# Substitutions in an antibody Fv against a plasmid stabilization protein

The target was a plasmid stabilization protein from Pseudomonadota: MTSVELGRGAIDDLDRITDFLMAHDADNAVERKDELLDALRVLTYAPEIGRRAGTGTRELVVGRAARGYVVRYRYVPRADVAVVISIRHQRESR

The starting Fv, with heavy (H:) and light (L:) chains each numbered sequentially: VH: EVQLVQSGAEVKKPGASVKVSCKASGYTFTDHHIHWVRQAPGQGLEWIGGIRPATGSAKYRQKFQGRVTMTADTSTSTVYMELSSLRSEDTAVYYCARLIVIISGRQRSIAFDVWGQGTLVTVSS VL: DVQVTQSPSSLSASVGDRVTITCRSSQSIPSSTAEKRLSWYLHKPGKAPQLLIYEASNRASGVPDRFSGSGSGTDFTLTISSLQPEDFATYYCMQLFELPFTFGQGTKVEIK

Predicted complex (target, then binder):
Amino acid sequence: MTSVELGRGAIDDLDRITDFLMAHDADNAVERKDELLDALRVLTYAPEIGRRAGTGTRELVVGRAARGYVVRYRYVPRADVAVVISIRHQRESR
Amino acid sequence: EVQLVQSGAEVKKPGASVKVSCKASGYTFTDHHIHWVRQAPGQGLEWIGGIRPATGSAKYRQKFQGRVTMTADTSTSTVYMELSSLRSEDTAVYYCARLIVIISGRQRSIAFDVWGQGTLVTVSS
Amino acid sequence: DVQVTQSPSSLSASVGDRVTITCRSSQSIPSSTAEKRLSWYLHKPGKAPQLLIYEASNRASGVPDRFSGSGSGTDFTLTISSLQPEDFATYYCMQLFELPFTFGQGTKVEIK
Repeated sequence: MTSVELGRGAIDDLDRITDFLMAHDADNAVERKDELLDALRVLTYAPEIGRRAGTGTRELVVGRAARGYVVRYRYVPRADVAVVISIRHQRESR
Repeated sequence: EVQLVQSGAEVKKPGASVKVSCKASGYTFTDHHIHWVRQAPGQGLEWIGGIRPATGSAKYRQKFQGRVTMTADTSTSTVYMELSSLRSEDTAVYYCARLIVIISGRQRSIAFDVWGQGTLVTVSS
Repeated sequence: DVQVTQSPSSLSASVGDRVTITCRSSQSIPSSTAEKRLSWYLHKPGKAPQLLIYEASNRASGVPDRFSGSGSGTDFTLTISSLQPEDFATYYCMQLFELPFTFGQGTKVEIK
């Protein structure tokens, strides 16, 4: 099973996303966060699923419509690790 | 044309080992994972494990851990599954299957799109 | 582990019938924020399994329009709108949400 690790930038992004969800959809914030994290499970057995995004990175779109996120990660074959670099809302321009 | 062609049927005694081959053609062998699934008589399909040919890294279902070994030979585009300490309940048809990523716009899906023809392994005393 | 359970285990039908097979997962497979990692396969004795549906509802290349899939969460359905002679087979759903990958027990579709 491929290990999936959150880099510091991804942890910061997840905290920011959690804060946004609490401010705008508090009743569902925990469920939405859990769904995002569950969507990363595919990387444990198909780490190459994301499209190539240059410089050895890949992008995986998870979720749909207003709850879509773009996950940027790097797969390191020799260590069998997917390192999540950043997570952003699909309509987020950063 | 993408194909997975498996080795022929085997008859084994309890306690022996069997090694089944799966030769891939029609695509770049190292681009995709190969997984193994079996079907015992009168039973459904059961996932055994999978291997990444590019690295030789393999993952196994817990119940097979310690008895199964999957290997890949990139020079012949062939994956092998070896099952040791055979028991009568290991009698089954064994399939290899290719795991692919299906691309539709920005969406990424996974599936087992091509399967081998199956290899009957019979374990009897 | 995520388990998937099919219903019915077997059925008898005639050519031209509409057939519906259900697959229920032991855990909700996310559908609002994640991909639906559920597929359907057709299997005839002595033949390789054949991919019919991936991602719960997408037909694989070359699969006839009479096959359709639907569902989300815990409940998924395969429908054959007008059964043909070549459709008598055993059908399996498979979850690819997490390892170990698991199949339903199968649904055998037999000629009446």

All structures and effects described here came from computational prediction of the interface, and none was measured.

1. The first mutant, H:L99E+H:I110F, changed two aliphatic residues in CDR-H3. Their contacts were unknown because the starting Fv could not be placed reliably on the target. The pair ranked worse than the start and was dropped. Its placement was also uncertain, leaving no structural explanation.

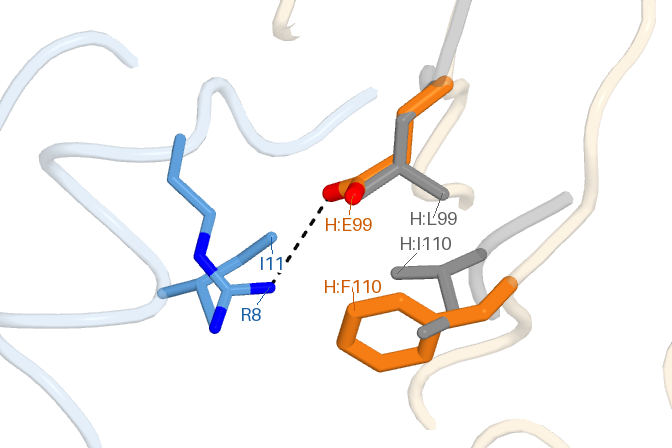
H:L99E+H:I110F near target R8 and I11, with the old binder overlaid on the new pose, old side chains in gray, new ones in orange and target residues in blue. Only one of the repeated predictions is pictured each time, with dashes for its possible hydrogen bonds; some don't hold up in repeat predictions, and the text doesn't count them.

2. L:I29R replaced a hydrophobic CDR-L1 residue, likewise without assignable contacts, with a long, positively charged one. The mutant came out ahead in the prediction and became the parent sequence, the basis for further substitutions. The Fv now adopted a defined pose, but L:R29 had no consistent partner in it, so direct contacts did not explain the gain.

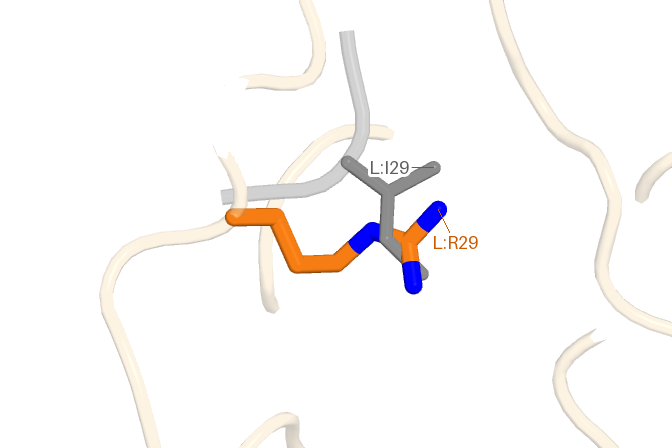
L:I29R, with no target residue near enough to be drawn.

3. L:R37F+L:F101L altered a CDR-L1 arginine that rested against target V42 and a CDR-L3 phenylalanine that lay against target Y45. Predicted binding was far weaker, and the parent sequence was kept. The mutant had no dependable pose. A rigid ring may have fitted poorly where the flexible arginine had been, or leucine may have covered the tyrosine less well, but the two effects could not be separated.

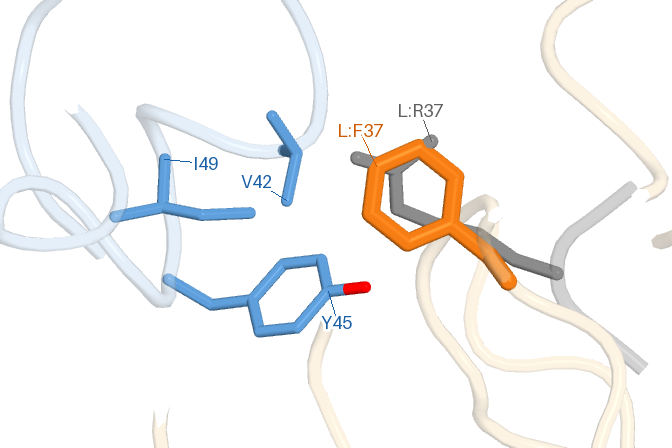
L:R37F beside target V42, Y45 and I49.

4. H:V101L+L:F97I changed a CDR-H3 valine touching target I49 and a CDR-L3 phenylalanine whose backbone hydrogen-bonded to target Y45. The mutant ranked far worse than the parent sequence, and its contacts could not be assigned. Both positions had stayed hydrophobic, which suggested that side-chain shape mattered at one or both.

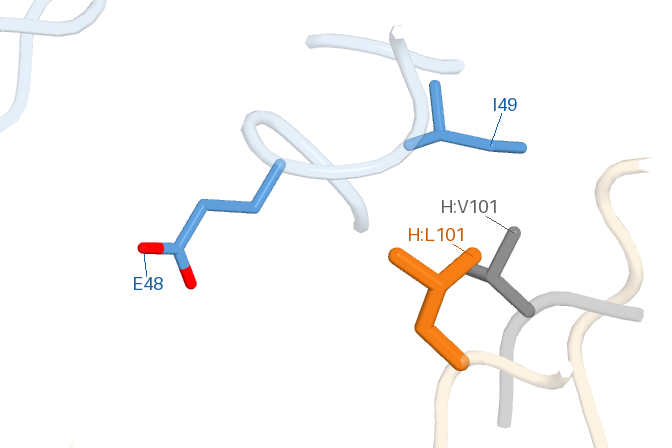
H:V101L beside target E48 and I49.

5. H:R106G removed a CDR-H3 side chain that only grazed target V61 and Q90. The predicted effect was positive, and the substitution was carried forward. The glycine made no persistent contact, but nearby H:R108 now lay against target G50. Removing a bulky residue, or adding backbone freedom, probably let the loop settle more closely on the target.

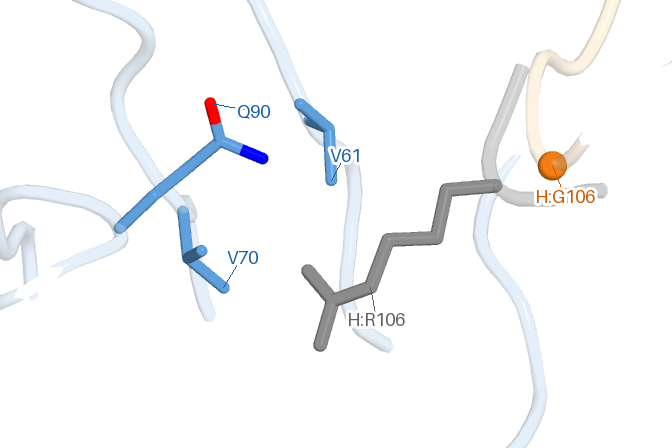
H:R106G with target V61, V70 and Q90.

6. In CDR-H2, H:R52L replaced an arginine that formed a salt bridge with target E48 and leaned on target Y75. This mutant came out far behind the new parent sequence and could not be positioned with confidence. Leucine offered a nonpolar surface but neither charge nor side-chain hydrogen bonds, so the loss of polar interactions was a likely cause.

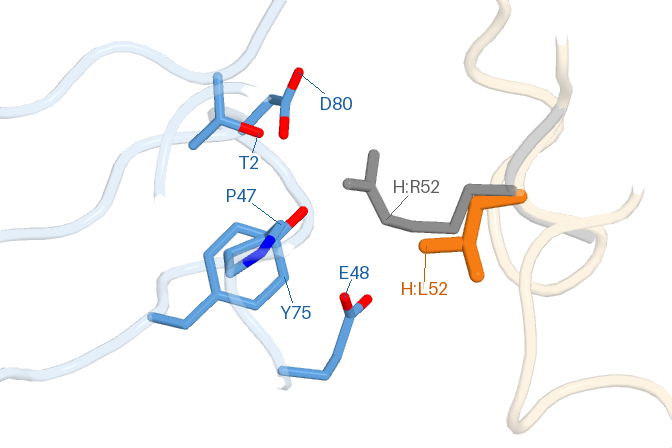
H:R52L overlaid on the parent pose, near target E48, Y75 and D80.

7. H:H33N+L:L96I changed a CDR-H1 histidine hydrogen-bonded to target E48 and a CDR-L3 leucine whose backbone bonded to target Y45. The combination was predicted to be strongly deleterious and was not kept. No reliable complex emerged. The shorter asparagine might have failed to reach the glutamate, or the β-branched isoleucine might have distorted its loop; neither was tested alone.

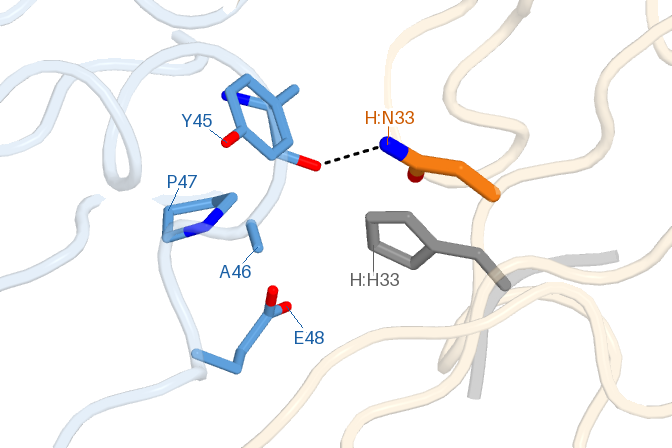
H:H33N beside target Y45, A46, P47 and E48.

8. H:R52H put an imidazole ring in place of the arginine that engaged target E48 and Y75. It ranked far worse than the parent sequence, with no well-defined pose. Although capable of hydrogen bonding, histidine was shorter and expected to be mostly uncharged, suggesting that polarity alone was insufficient here.

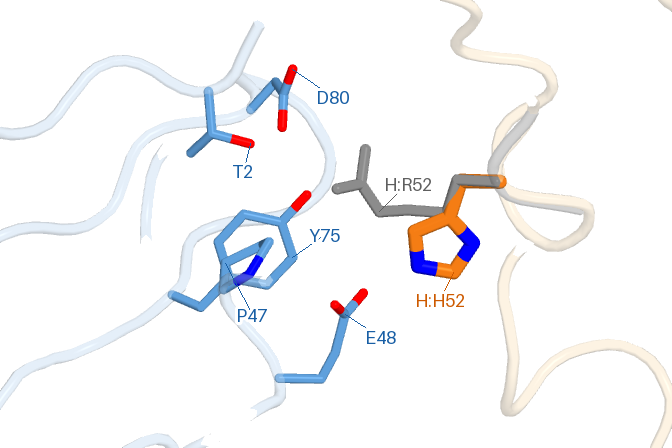
H:R52H overlaid on the parent pose, near target E48, Y75 and D80.

9. H:R108V shortened a CDR-H3 arginine that lay along target I49, G50 and R51 and hydrogen-bonded to the backbone of I49. Predicted binding became much weaker, and the substitution was discarded. The Fv's position was no longer clear. Valine presumably could not span this stretch of the target, and its side chain had no donor for a backbone carbonyl.

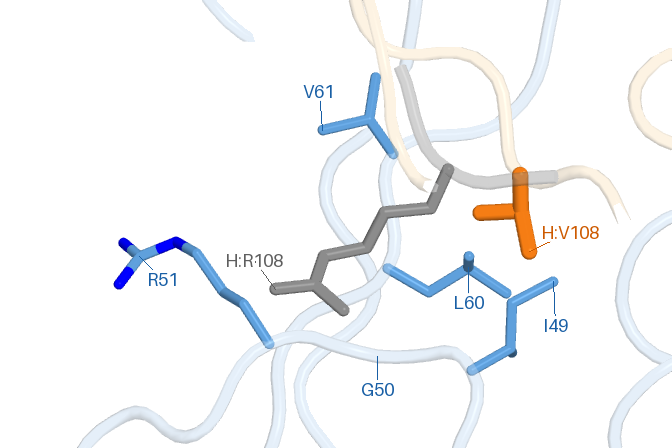
H:R108V overlaid on the parent pose, near target I49, G50 and R51.

10. H:R52F+L:T33Y placed aromatic rings at the arginine contacting target E48 and Y75 and at a CDR-L1 threonine that just brushed target R64. The predicted effect was strongly negative, so the parent sequence stood. No contacts could be trusted. Loss of H:R52 was a plausible cause, given the single substitutions there, and the tyrosine's contribution remained unknown.

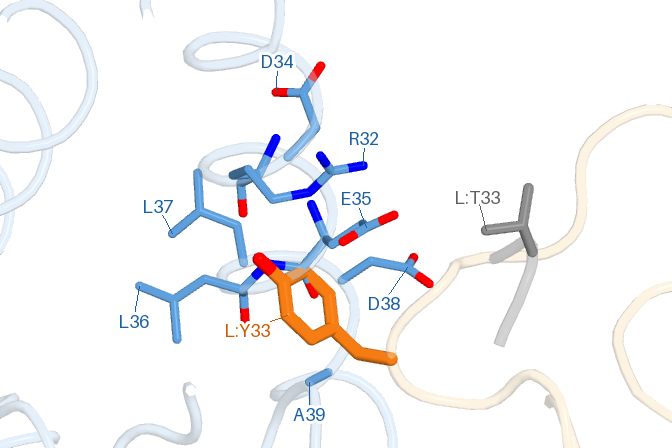
L:T33Y overlaid on the parent pose, near target E35, D38 and A39.

11. H:R52N+L:E35W exchanged the same arginine for a small amide and replaced a CDR-L1 glutamate that sat near the like-charged target D38. The pair came out far behind in the prediction and yielded no convincing pose. Any relief of repulsion may have been outweighed by losing the arginine, although the bulky tryptophan could also have done harm.

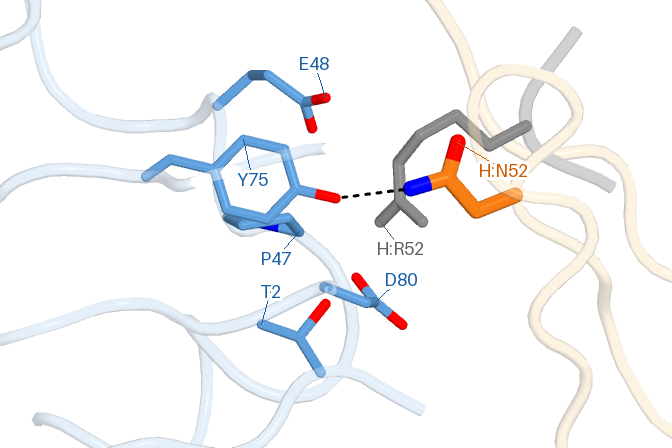
H:R52N among target T2, P47, E48, Y75 and D80.

12. H:T55S+H:I103E trimmed a methyl group from a CDR-H2 threonine touching target P77 and put a charge at a CDR-H3 position with no regular target contact. The mutant ranked far better and became the parent sequence. H:S55 lay against target R78, while H:E103 found no lasting partner. H:R52 gave up its salt bridge with target E48, met target M1, and hydrogen-bonded to target T2 and the backbone of target T44. H:I110 lost its contact with target I49. The smaller serine may have allowed CDR-H2 to reseat, but an indirect effect of the glutamate was also possible, so neither could be credited alone.

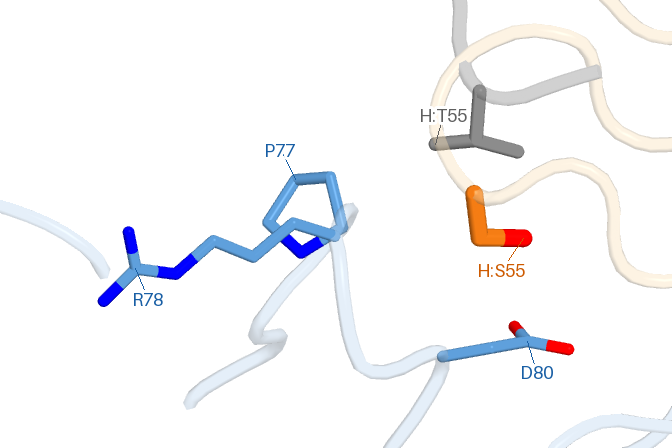
H:T55S beside target P77, R78 and D80.

13. H:A54L+H:S57R enlarged two CDR-H2 residues, an alanine against target P77 and a serine that touched and hydrogen-bonded to target D80. Predicted binding was weaker than that of the new parent sequence, which was retained. The leucine reached target P77 and R78, and the arginine stayed against target D80 but hydrogen-bonded to target S3 instead. H:R52 left target M1 and T2 for bonds with target E48 and Y75, while H:H33 lost its bond to that glutamate. The added bulk apparently disturbed a polar network worth more than the new contacts, which included a bond from H:R108 to the backbone of target G50.

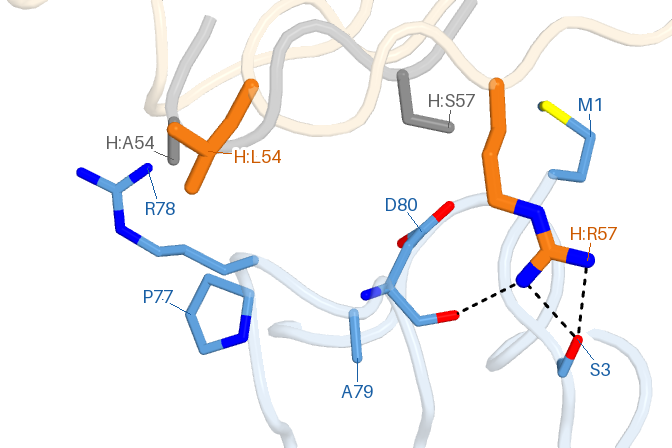
H:A54L+H:S57R with target S3, P77, R78 and D80.

14. H:S55D introduced a carboxylate where serine rested against target R78. The substitution was predicted to be deleterious and was dropped. The aspartate formed no salt bridge with that arginine and only skimmed target P77. The pose shifted: H:I110 regained target I49, and H:R52 returned to target E48 at the expense of target M1, T2 and T44. With either threonine or aspartate at this position H:R52 had paired with the glutamate, suggesting that the small, neutral serine favored the other arrangement.

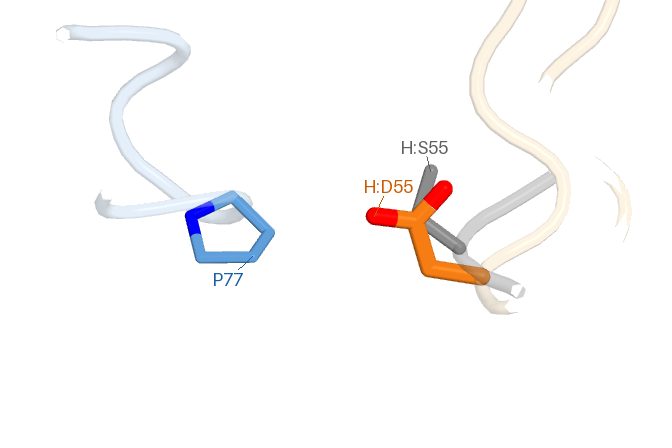
H:S55D near target P77, with the old binder overlaid on the new pose.

15. H:I110V removed one carbon from a CDR-H3 side chain in contact with target Y45 and A46. The change was predicted to be neutral, and the parent sequence kept its isoleucine. Valine made only glancing contact with target Y45, A46 and I49, and L:L99 lost target M1. Meanwhile L:P30 met target E35 and D38, and L:S31 met target A39, which may have offset the looser packing.

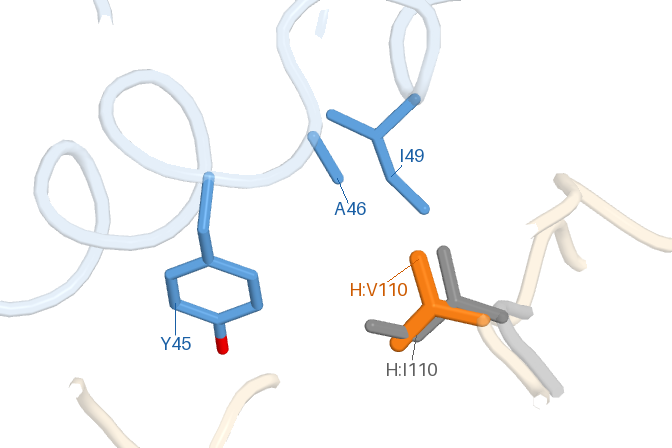
H:I110V beside target Y45, A46 and I49.

16. L:R29D reversed the charge of an arginine that by now lay against target D38 in a salt bridge, though also near the like-charged target R41. The mutant ranked worse and was not adopted. The aspartate had no stable contact, L:S31 lost its hydrogen bond to target D38, and L:L99 parted from target M1. A new bond from L:S32 to the backbone of target G63 evidently did not compensate. A negative charge probably suited this acidic part of the target helix poorly.

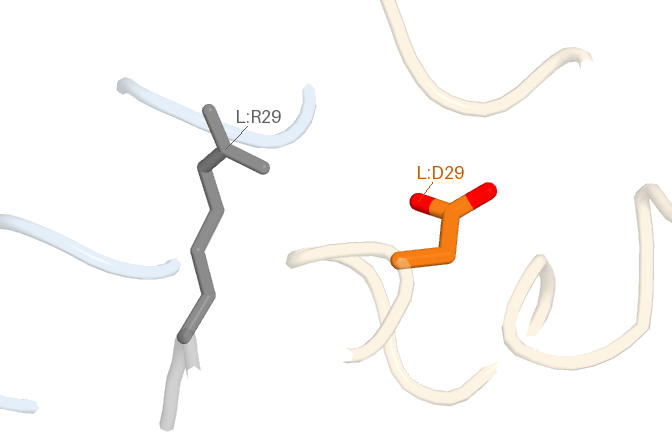
L:R29D with the old binder overlaid on the new pose and no target residue near enough to be drawn.

The best design was mutant 12, which carried L:I29R+H:R106G+H:T55S+H:I103E, ranked far better than the start and had a confidently predicted interface: VH: EVQLVQSGAEVKKPGASVKVSCKASGYTFTDHHIHWVRQAPGQGLEWIGGIRPASGSAKYRQKFQGRVTMTADTSTSTVYMELSSLRSEDTAVYYCARLIVIESGGQRSIAFDVWGQGTLVTVSS VL: DVQVTQSPSSLSASVGDRVTITCRSSQSRPSSTAEKRLSWYLHKPGKAPQLLIYEASNRASGVPDRFSGSGSGTDFTLTISSLQPEDFATYYCMQLFELPFTFGQGTKVEIK

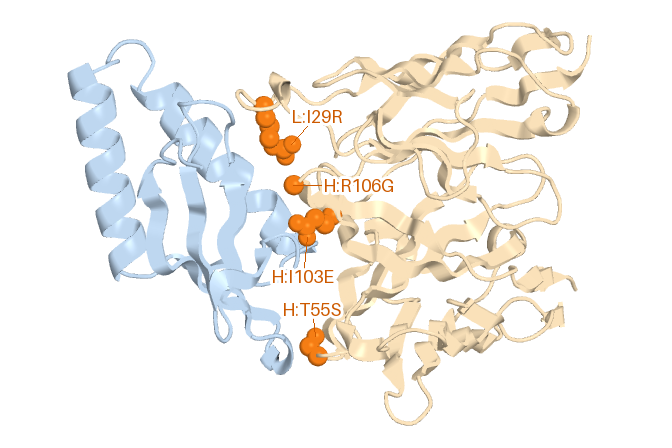
The final complex, with the target in pale blue, the binder in pale orange and side chains that differ from the start as orange spheres.

Overall, the predictions favored a binder that gripped the target segment from Y45 to R51. Target Y45 was surrounded by the hydrophobic L:L99, L:F101 and H:I110, the last replaceable by valine, and was hydrogen-bonded to the backbones of L:L96 and L:F97. H:H33 bonded to target E48, the compact H:V101 covered target E48 and I49, and the long H:R108 reached their backbone.

On one flank, the predictions favored arginine at H:52, which in the best design bonded to target T2 and T44 and formed a salt bridge with target D80, together with small, neutral residues at H:54, H:55 and H:57. On the other, they favored a positive charge at L:29 facing target D38, with L:R37 against target V42. Glycine was preferred to arginine at H:106.

The clearest changes to avoid were replacing H:R52, shortening H:R108 to valine, and placing aspartate at H:55 or L:29. Enlarging H:A54 and H:S57, or altering H:H33, H:V101, L:R37, L:L96, L:F97 and L:F101, was also disfavored, although that evidence came only from paired substitutions.